Nanobody variants against a DUF4254 domain-containing protein

Target, a DUF4254 domain-containing protein: MSKTSEREAVMDRLWEEHLRATFPDRLRGAEPAGIEMVLLDAAIAGCVSTWQDNGGYLDNELLRILRKRIADLDQVLPLLTDTEELRYCWRLHRLAVHAADSGARLH

Starting nanobody, numbered sequentially along the chain: QVQLVESGGGLVQAGGSLRLSCAASGFTVRVVYTNWFRRAPGKEREFVAAISLSDDRQFYTDSVQGRFTISRDHAKNTVSLQMNSLRPEDTAVYYCAAWEDIPYDVDIYWGQGTRVTVSA

Predicted starting complex, target first:
Amino acid sequence: MSKTSEREAVMDRLWEEHLRATFPDRLRGAEPAGIEMVLLDAAIAGCVSTWQDNGGYLDNELLRILRKRIADLDQVLPLLTDTEELRYCWRLHRLAVHAADSGARLH
Amino acid sequence: QVQLVESGGGLVQAGGSLRLSCAASGFTVRVVYTNWFRRAPGKEREFVAAISLSDDRQFYTDSVQGRFTISRDHAKNTVSLQMNSLRPEDTAVYYCAAWEDIPYDVDIYWGQGTRVTVSA
């Protein structure tokens, strides 16, 4: 593994866990704080997937979208009461923040 | 071992105030949120308030906005919920919860709860 790679190995594992995870059934059609959870999940996962495929690069439009969705997720996280929903969304949050921080550095 | 201890519950008349405290100990890595939830008889547990421990940003459910204040005492490692203008509808068991950010996951810890009864 490269010198930068320990943090990236953690993120790679978290991404694999996200891809294997089942979207929590109770969040389907749910809009906590007015935020549609299926769309939030898809938007973040799309940005993270692009970041992965492009070697850690996100253009300015994708960075803007991702940061907006991180802010949305920050509103949702403290509202969740179910442990599995919390774990799913927290993992997604860690991935999103890492991608946004890493993508910004390449600009 | 992580422990969360709530205190400050009790019986109070409508319009009164109570201050709940949540004392945290035993965390080995970073706690990122401390939350208050409540469960009224016959109802599902609902979110009340939270504070982000990274930037002290506060969150409240609509029904308590303006009446409850979450705060943290950095020196004592406690999070408090000041509950003013209490209503009978606020009657519930109040739970403190904390999230510990760990490699590959998040650990979630709950207190045992403290009972708040608001009489008419």
């Amino acid at each position: 593994m490269s010198k930068t790679s320990e943090r990236e190995a953690v993120m790679d594992r978290l991404w694999e866990e996200h891809l294997r995870a089942t979207f929590p059934d109770r969040l389907r059609g749910a809009e906590p704080a007015g935020i549609e959870m299926v769309l939030l999940d898809a938007a973040i996962a799309g940005c993270v997937s692009t970041w992965q495929d492009n070697g850690g690069y996100l253009d300015n439009e994708l960075l803007r979208i991702l940061r907006k969705r991180i802010a949305d997720l920050d509103q949702v996280l403290p509202l969740l009461t179910d442990t599995e929903e919390l774990r799913y969304c927290w993992r997604l949050h860690r991935l999103a923040v890492h991608a946004a921080d890493s993508g910004a550095r390449l600009h | 071992q992580v422990q969360l201890v709530e205190s400050g519950g009790g019986l109070v008349q409508a319009g009164g105030s109570l201050r709940l405290s949540c004392a945290a100990s035993g965390f080995t890595v970073r706690v990122v949120y401390t939350n208050w939830f409540r469960r009224a008889p016959g109802k599902e547990r609902e979110f009340v308030a939270a504070i982000s421990l990274s930037d002290d940003r506060q969150f409240y459910t609509d029904s308590v906005q303006g009446r409850f204040t979450i705060s943290r005492d950095h020196a004592k490692n406690t999070v408090s919920l000041q509950m003013n203008s209490l209503r009978p509808e606020d009657t519930a068991v109040y739970y403190c919860a904390a999230w510990e950010d760990i490699p590959y996951d998040v650990d979630i810890y709950w207190g045992q709860g403290t009972r708040v009864t608001v009489s008419a």

All structures and changes in binding described here were computed, not measured.

1. The first candidate combined A50→G and Y104→F, and was predicted to be strongly affinity-reducing relative to the starting design. The binder's A50 had only grazed target P78, while Y104 in CDR3 had rested against target V10 and R13. The candidate could not be placed reliably on the target, so the contacts did not explain why removing a methyl and a hydroxyl cost so much. Neither edit was kept.

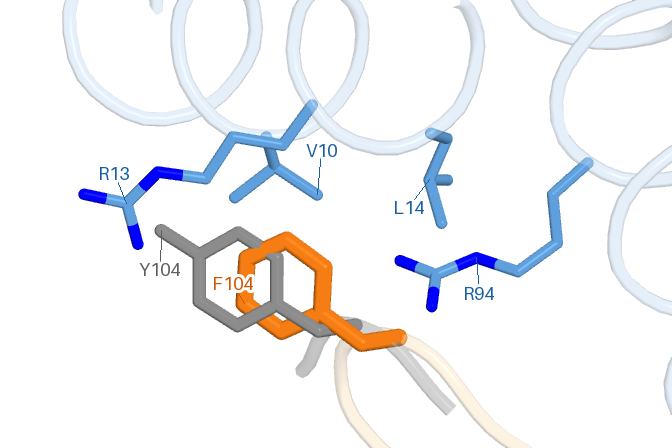
Y104→F near target V10, R13, L14 and R94, with the old side chain in gray, the new one in orange and target residues in blue. Here and below, any dashes link polar atoms that lie close in one sampled model; the discussion ignores those that don't recur across predictions.

2. With F59→N, V106→G and I108→T, the modelled complex was much looser than with the starting design, which was retained. The binder's F59 had lain against target P78, V106 against target R87 and W90, and I108 against target T83 and L86. No dependable structure emerged. Each edit removed nonpolar surface, a plausible cause, but their effects could not be separated.

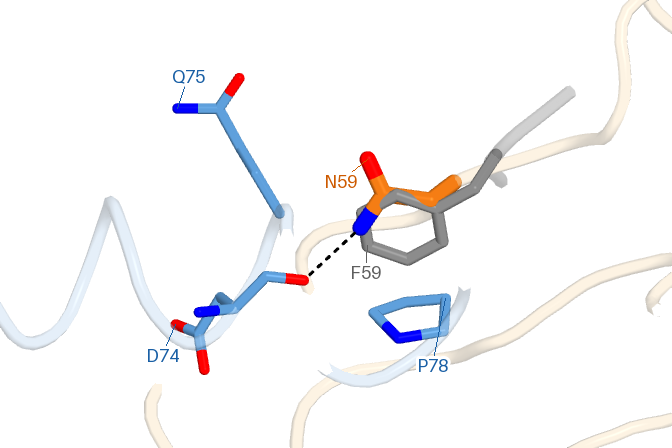
F59→N beside target D74, Q75 and P78.

3. R57→E and I102→F together left predicted affinity about where it was. The binder's R57 had only brushed target D74, and glutamate found no steady partner. Binder position 102 hydrogen-bonded to target R94 through its backbone both before and after, which may be why it tolerated a different side chain. Framework residue F37 lost contact with target L80. The edits were not carried forward.

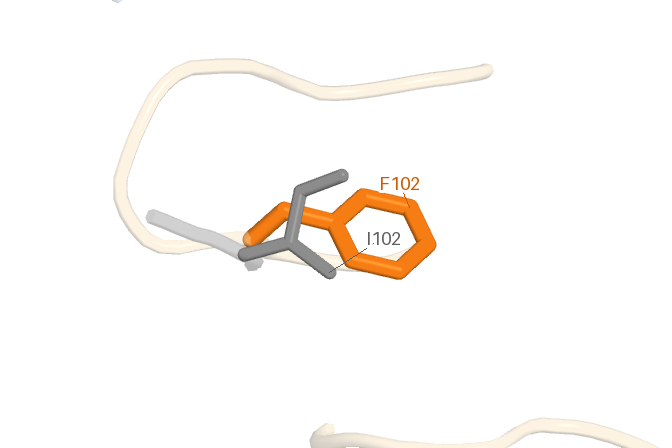
I102→F, with no target residue near enough to be drawn.

4. W99→K was predicted to be a strongly affinity-enhancing edit. The binder's tryptophan had leaned on target L77 and L86. Lysine still touched target L86, reached W90, and hydrogen-bonded to the backbone of L77, P78 and L80, where a target helix gives way to a loop. Helix ends often expose carbonyl oxygens, and an ammonium group on a long, flexible side chain probably satisfied them as the indole could not. The binder's Y33 also gained contact with target L77, while its I108 came away from target T83. This candidate became the best design so far.

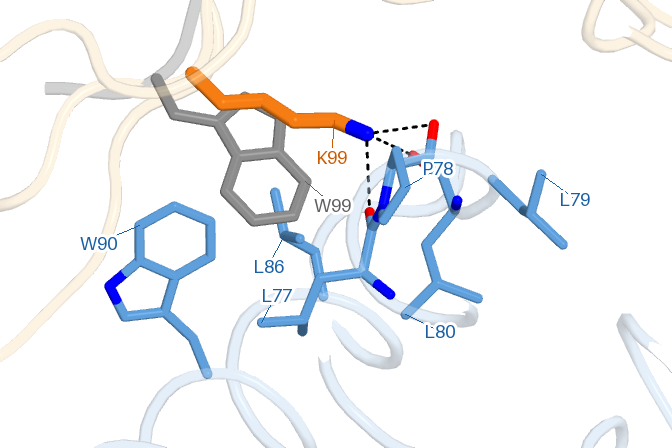
W99→K among target L77, P78, L79, L80, L86 and W90.

5. The complex bearing R57→Y, F59→L and D101→V was expected to be far looser than with the best design so far. The binder's R57 had skimmed target D74 and Q75, and its F59 had covered target P78. Its D101 had lain against target W90, hydrogen-bonded to it, and formed a salt bridge with target R94. Losing that carboxylate was a likely cost, though there was no trustworthy model to show it. The edits were dropped.

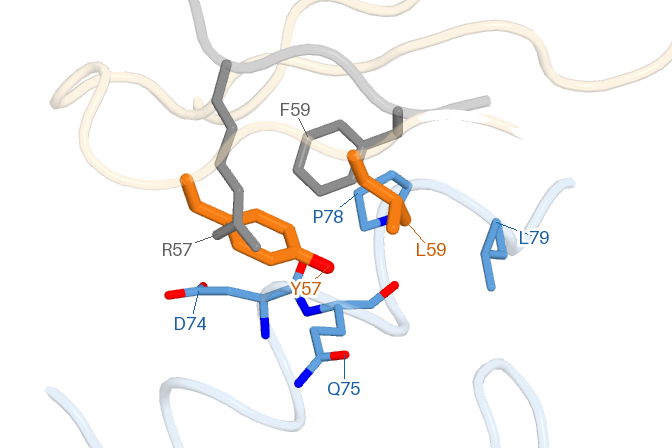
F59→L and R57→Y near target D74, Q75, P78 and L79.

6. The next candidate carried Y33→F and F59→M, and its computed affinity fell sharply. The binder's Y33 had touched target L77, P78 and W90, whereas phenylalanine held no steady contact. Methionine kept target P78 and added Q75 and L79. This pointed toward the missing tyrosine hydroxyl, although the paired edits left the cause open. Neither was kept.

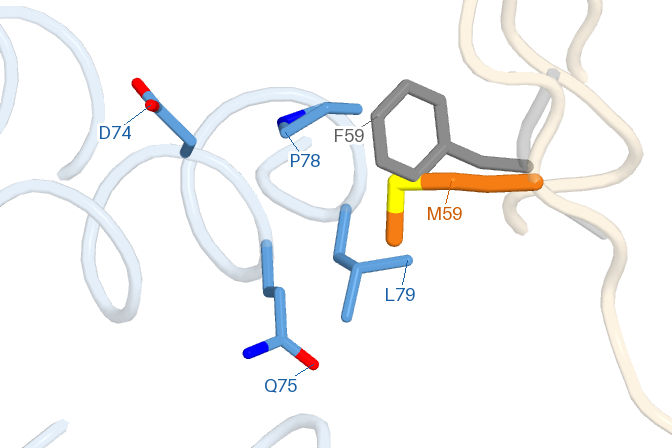
F59→M alongside target D74, Q75, P78 and L79.

7. On its own, D101→Y was modelled as a strongly affinity-reducing edit, and it was set aside. The binder's aspartate had engaged target W90 and R94, and the candidate yielded no reliable bound structure. Tyrosine is much larger and cannot form a salt bridge, so lost charge pairing, crowding or both may have been responsible.

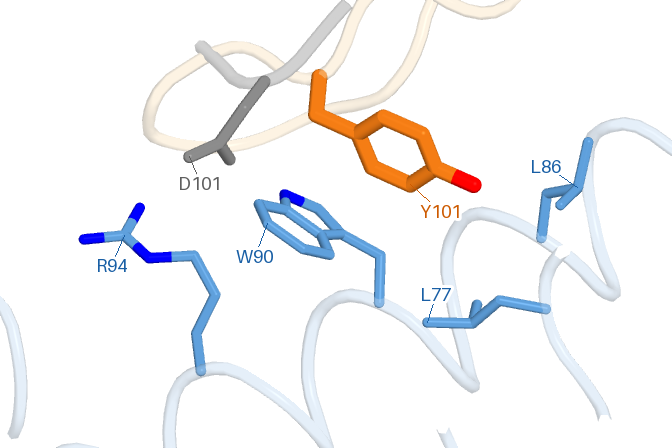
D101→Y with target L77, L86, W90 and R94.

8. With S52→R and F59→H, the predicted complex was tighter than with the best design so far. The binder's S52 had lacked a steady partner, but the longer, positive arginine formed a salt bridge with target D74. Histidine lay against target P78 as phenylalanine had, preserving a flat ring against the proline. The salt bridge offered a plausible explanation, though neither edit was tested alone. Both were carried forward with K99.

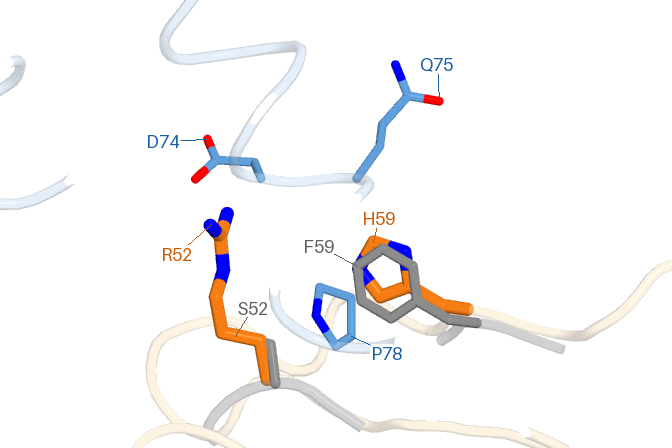
F59→H and S52→R near target D74, Q75 and P78.

9. Y33→W lowered predicted affinity relative to the best design so far. Tryptophan preserved the tyrosine's contacts with target P78 and W90 but lost L77, while the binder's H59 picked up target Q75. The larger ring apparently fitted this spot less well, suggesting that aromatic character alone was not enough. Tyrosine stayed.

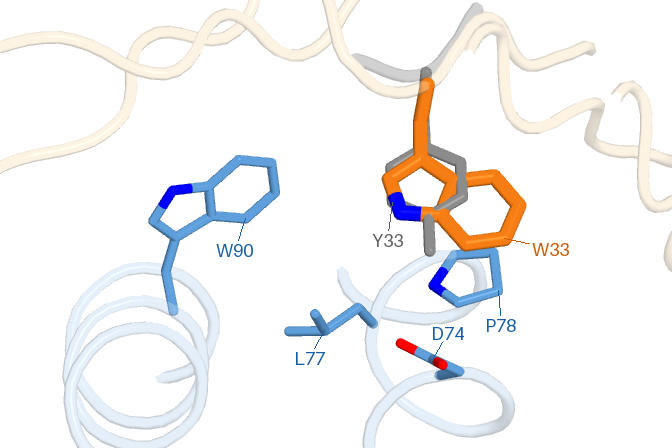
Y33→W beside target D74, L77, P78 and W90.

10. The combination of D101→G, I102→W and Y104→K was computed to be strongly affinity-reducing. Glycine gave up the salt bridge to target R94 and the hydrogen bond to W90, which it now scarcely reached. Lysine kept none of the tyrosine's contacts with target V10, R13 and L14, and the binder's D105 lost its salt bridge to target R87. The new tryptophan settled against target W90 and R94, apparently too little compensation. None of the edits was kept.

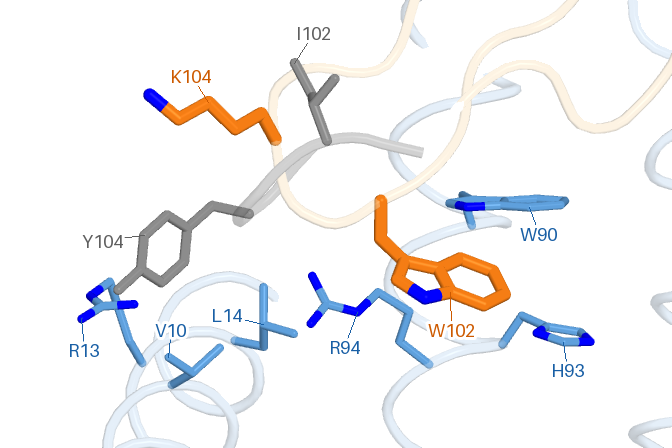
I102→W and Y104→K with target V10, R13, L14, W90, H93 and R94.

11. The modelled complex bearing Y33→Q, N35→S and Y104→G was much looser than with the best design so far. Glutamine retained target P78 but lost L77 and W90. Serine lacked the asparagine's hydrogen bond to the target's P78 backbone, and glycine left no ring to cover target V10, R13 and L14. The binder's R57 and H59 gained polar contacts with target D74, but the losses across CDR1 and CDR3 seem to have outweighed them. The candidate was dropped.

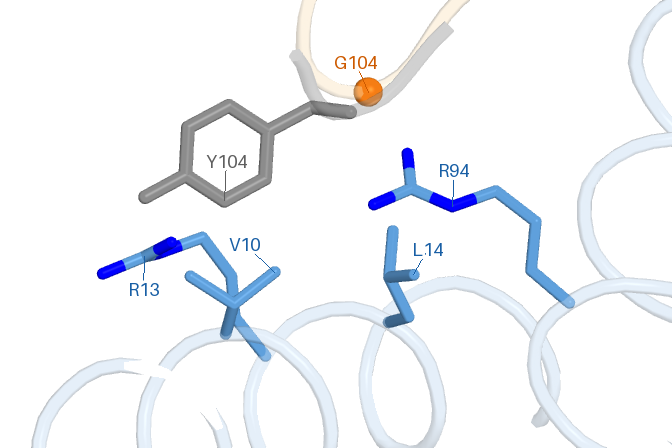
Y104→G near target V10, R13, L14 and R94.

12. The next candidate carried N35→E, P103→I and V106→I, and its predicted affinity rose. Glutamate rested against target P78 without the asparagine's hydrogen bond. The binder's I103 made a backbone hydrogen bond to target R94, which proline had only grazed. Its I106 kept the valine's contacts with target L86, R87 and W90 and added a backbone hydrogen bond to R87. The binder's D107 also formed a salt bridge with that arginine, although its Y33, K99 and D101 each gave up an interaction with target W90. CDR3 may have settled more favorably against the target's arginines, but no single edit could be credited. All three joined the best design so far.

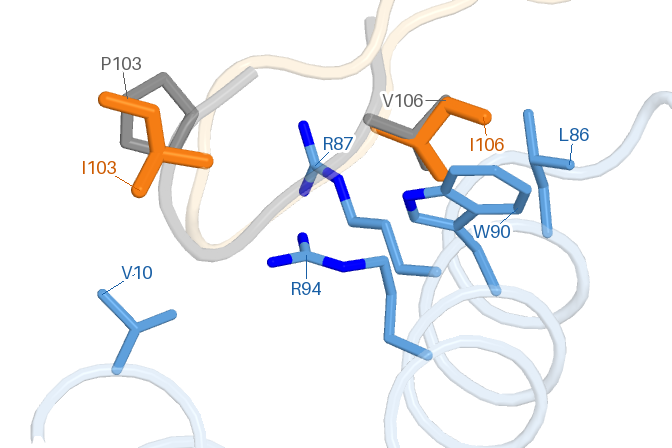
V106→I and P103→I with target V10, L86, R87, W90 and R94.

13. Together, E35→Y, Y104→S and I106→D were predicted to be a strongly affinity-reducing change, and were not kept. They added bulk beside target P78, removed the ring next to target V10 and R13, and put a charge where isoleucine had met target L86, R87 and W90. Any of these could have hurt, and the binder's placement was too uncertain to distinguish them.

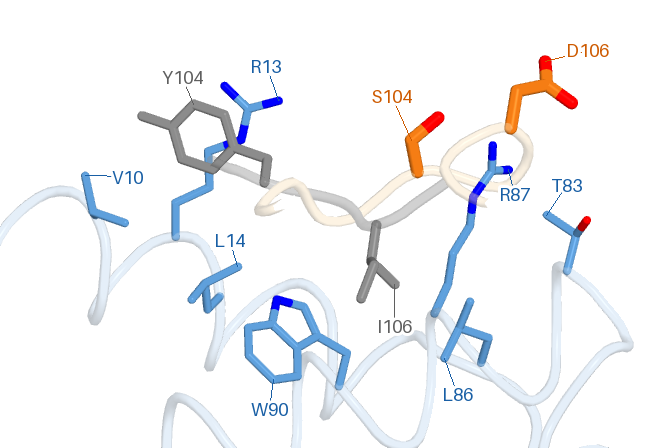
Y104→S and I106→D, laid onto the earlier design's pose, near target V10, R13, L86, R87 and W90.

14. With Y33→E, E35→D and I108→Y, the complex was expected to be far looser than with the best design so far. The binder's Y33 had covered target L77 and P78, its E35 had touched that same proline, and its I108 had made only glancing contact with target L80, T81, T83 and L86. No convincing arrangement was found. A carboxylate seems a poor substitute for a ring beside leucine and proline, but the other edits may also have contributed. All were discarded.

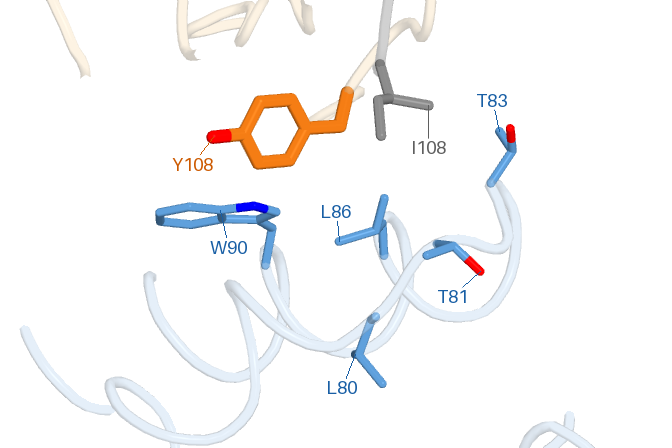
I108→Y beside target L80, T81, T83, L86 and W90.

15. I106→E alone greatly lowered computed affinity. Isoleucine had nestled against target L86, R87 and W90, whereas glutamate only brushed R87 and lost the backbone hydrogen bond to it. The binder's I102 gained contact with target R87 and W90, but its I103 lost the bond to target R94. Even with an arginine nearby, this site appeared to need a nonpolar side chain more than an opposite charge. Isoleucine stayed.

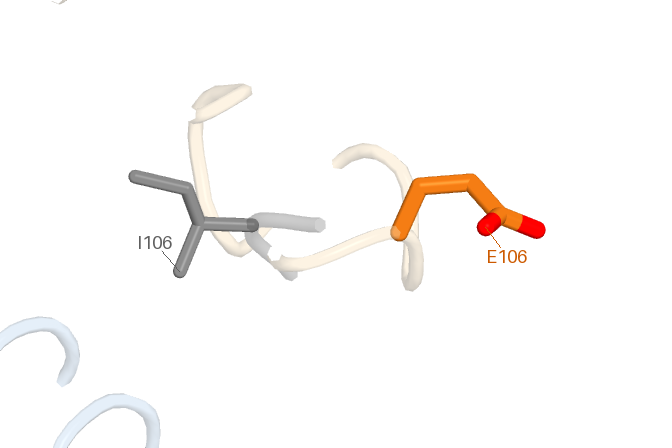
I106→E, with the old binder laid onto the new pose and no target residue near enough to be drawn.

16. D101→F was modelled as a strongly affinity-reducing edit. Phenylalanine touched target L77 and W90, but the salt bridge to target R94 was gone. The binder's V32 also lost target W90, and its Y33 lost target L77, so the ring may simply have displaced its neighbors. As with tyrosine in candidate 7, aromatic bulk did not appear to replace a small acid, and aspartate was retained.

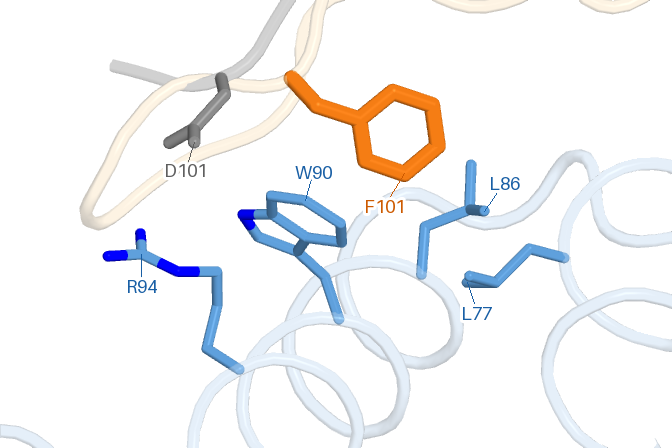
D101→F among target L77, L86, W90 and R94.

17. The predicted complex bearing E35→D, Y104→R and I108→L was much looser than with the best design so far. The shorter aspartate hardly reached target P78. Arginine lost the tyrosine's contact with target V10 and lay against target R13, where the like charges probably repelled. Leucine gained contact with target T81, but the binder's D101 lost its salt bridge to target R94. The cost could not be assigned to one edit, and none was kept.

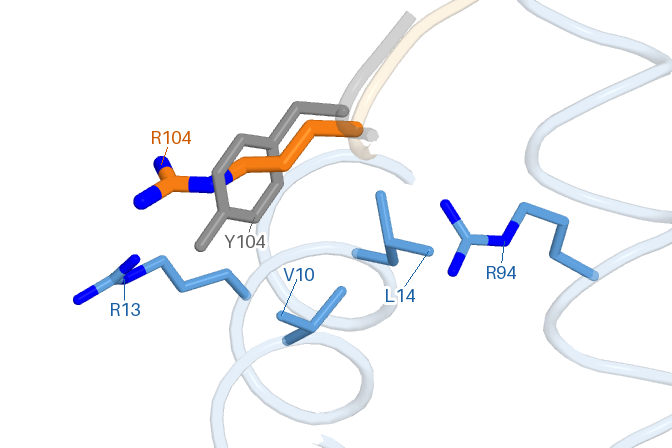
Y104→R near target V10, R13, L14 and R94.

18. R52→H, R57→N and I106→Q together lowered predicted affinity steeply. The binder's R52 and R57 had both formed salt bridges with target D74, and its I106 had sat against target L86, R87 and W90. The candidate could not be positioned with confidence. Less positive charge in CDR2 and a polar side chain at binder position 106 were both plausible causes. The edits were not adopted.

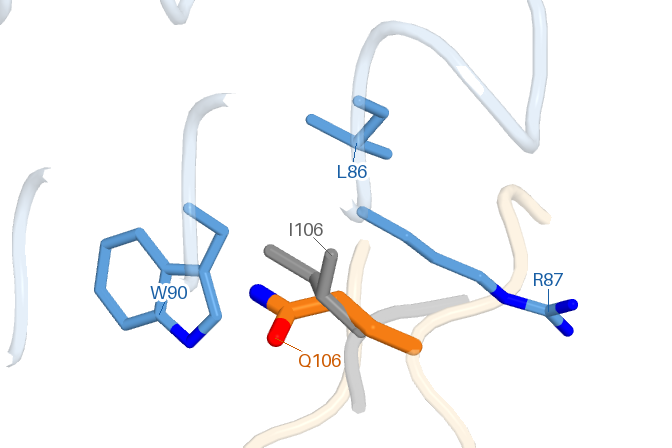
I106→Q, laid onto the earlier design's pose, with target L86, R87 and W90.

The best design overall was candidate 12, which differed from the start by N35→E, S52→R, F59→H, W99→K, P103→I and V106→I. Its predicted binding ranked far above that of the starting design, and its interface was modelled with confidence.

Final sequence: QVQLVESGGGLVQAGGSLRLSCAASGFTVRVVYTEWFRRAPGKEREFVAAIRLSDDRQHYTDSVQGRFTISRDHAKNTVSLQMNSLRPEDTAVYYCAAKEDIIYDIDIYWGQGTRVTVSA

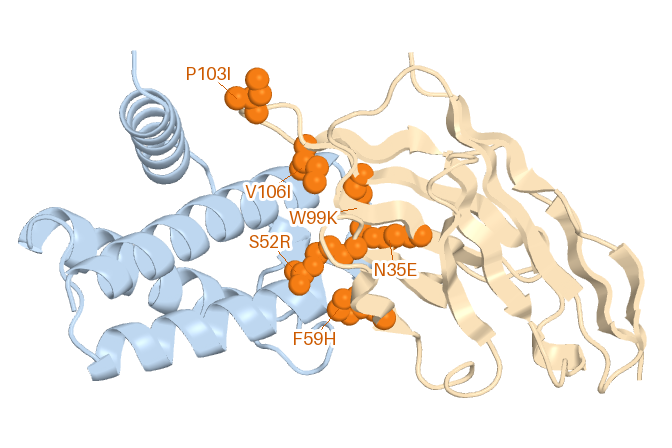
The whole final complex, with the target in pale blue, the binder in pale orange and side chains that differ from the start as orange spheres.

The predictions favored a binder that engaged both the target's helix end around P78 and the helix carrying L86, R87, W90 and R94. Single edits gave the clearest evidence, supporting lysine at binder position 99 to bond with the target backbone, aspartate at 101 to pair with target R94, and tyrosine at 33 against target L77 and P78. Binder position 106 did best with a branched nonpolar side chain, valine or isoleucine.

Evidence from combined edits was less direct. It favored arginine at binder position 52 facing target D74, histidine or phenylalanine at 59 and glutamate or asparagine at 35 beside target P78, and tyrosine at 104 against target V10 and R13. In the final model, the binder's I103 backbone also bonded to target R94, and its D105 and D107 paired with target R87.

The predictions disfavored tryptophan at binder positions 33 and 99, an aromatic ring in place of the acid at 101, and a negative charge at 106. Every candidate that replaced the binder's Y104 also fared far worse, though always alongside other edits, so the computed results favored leaving that tyrosine in place.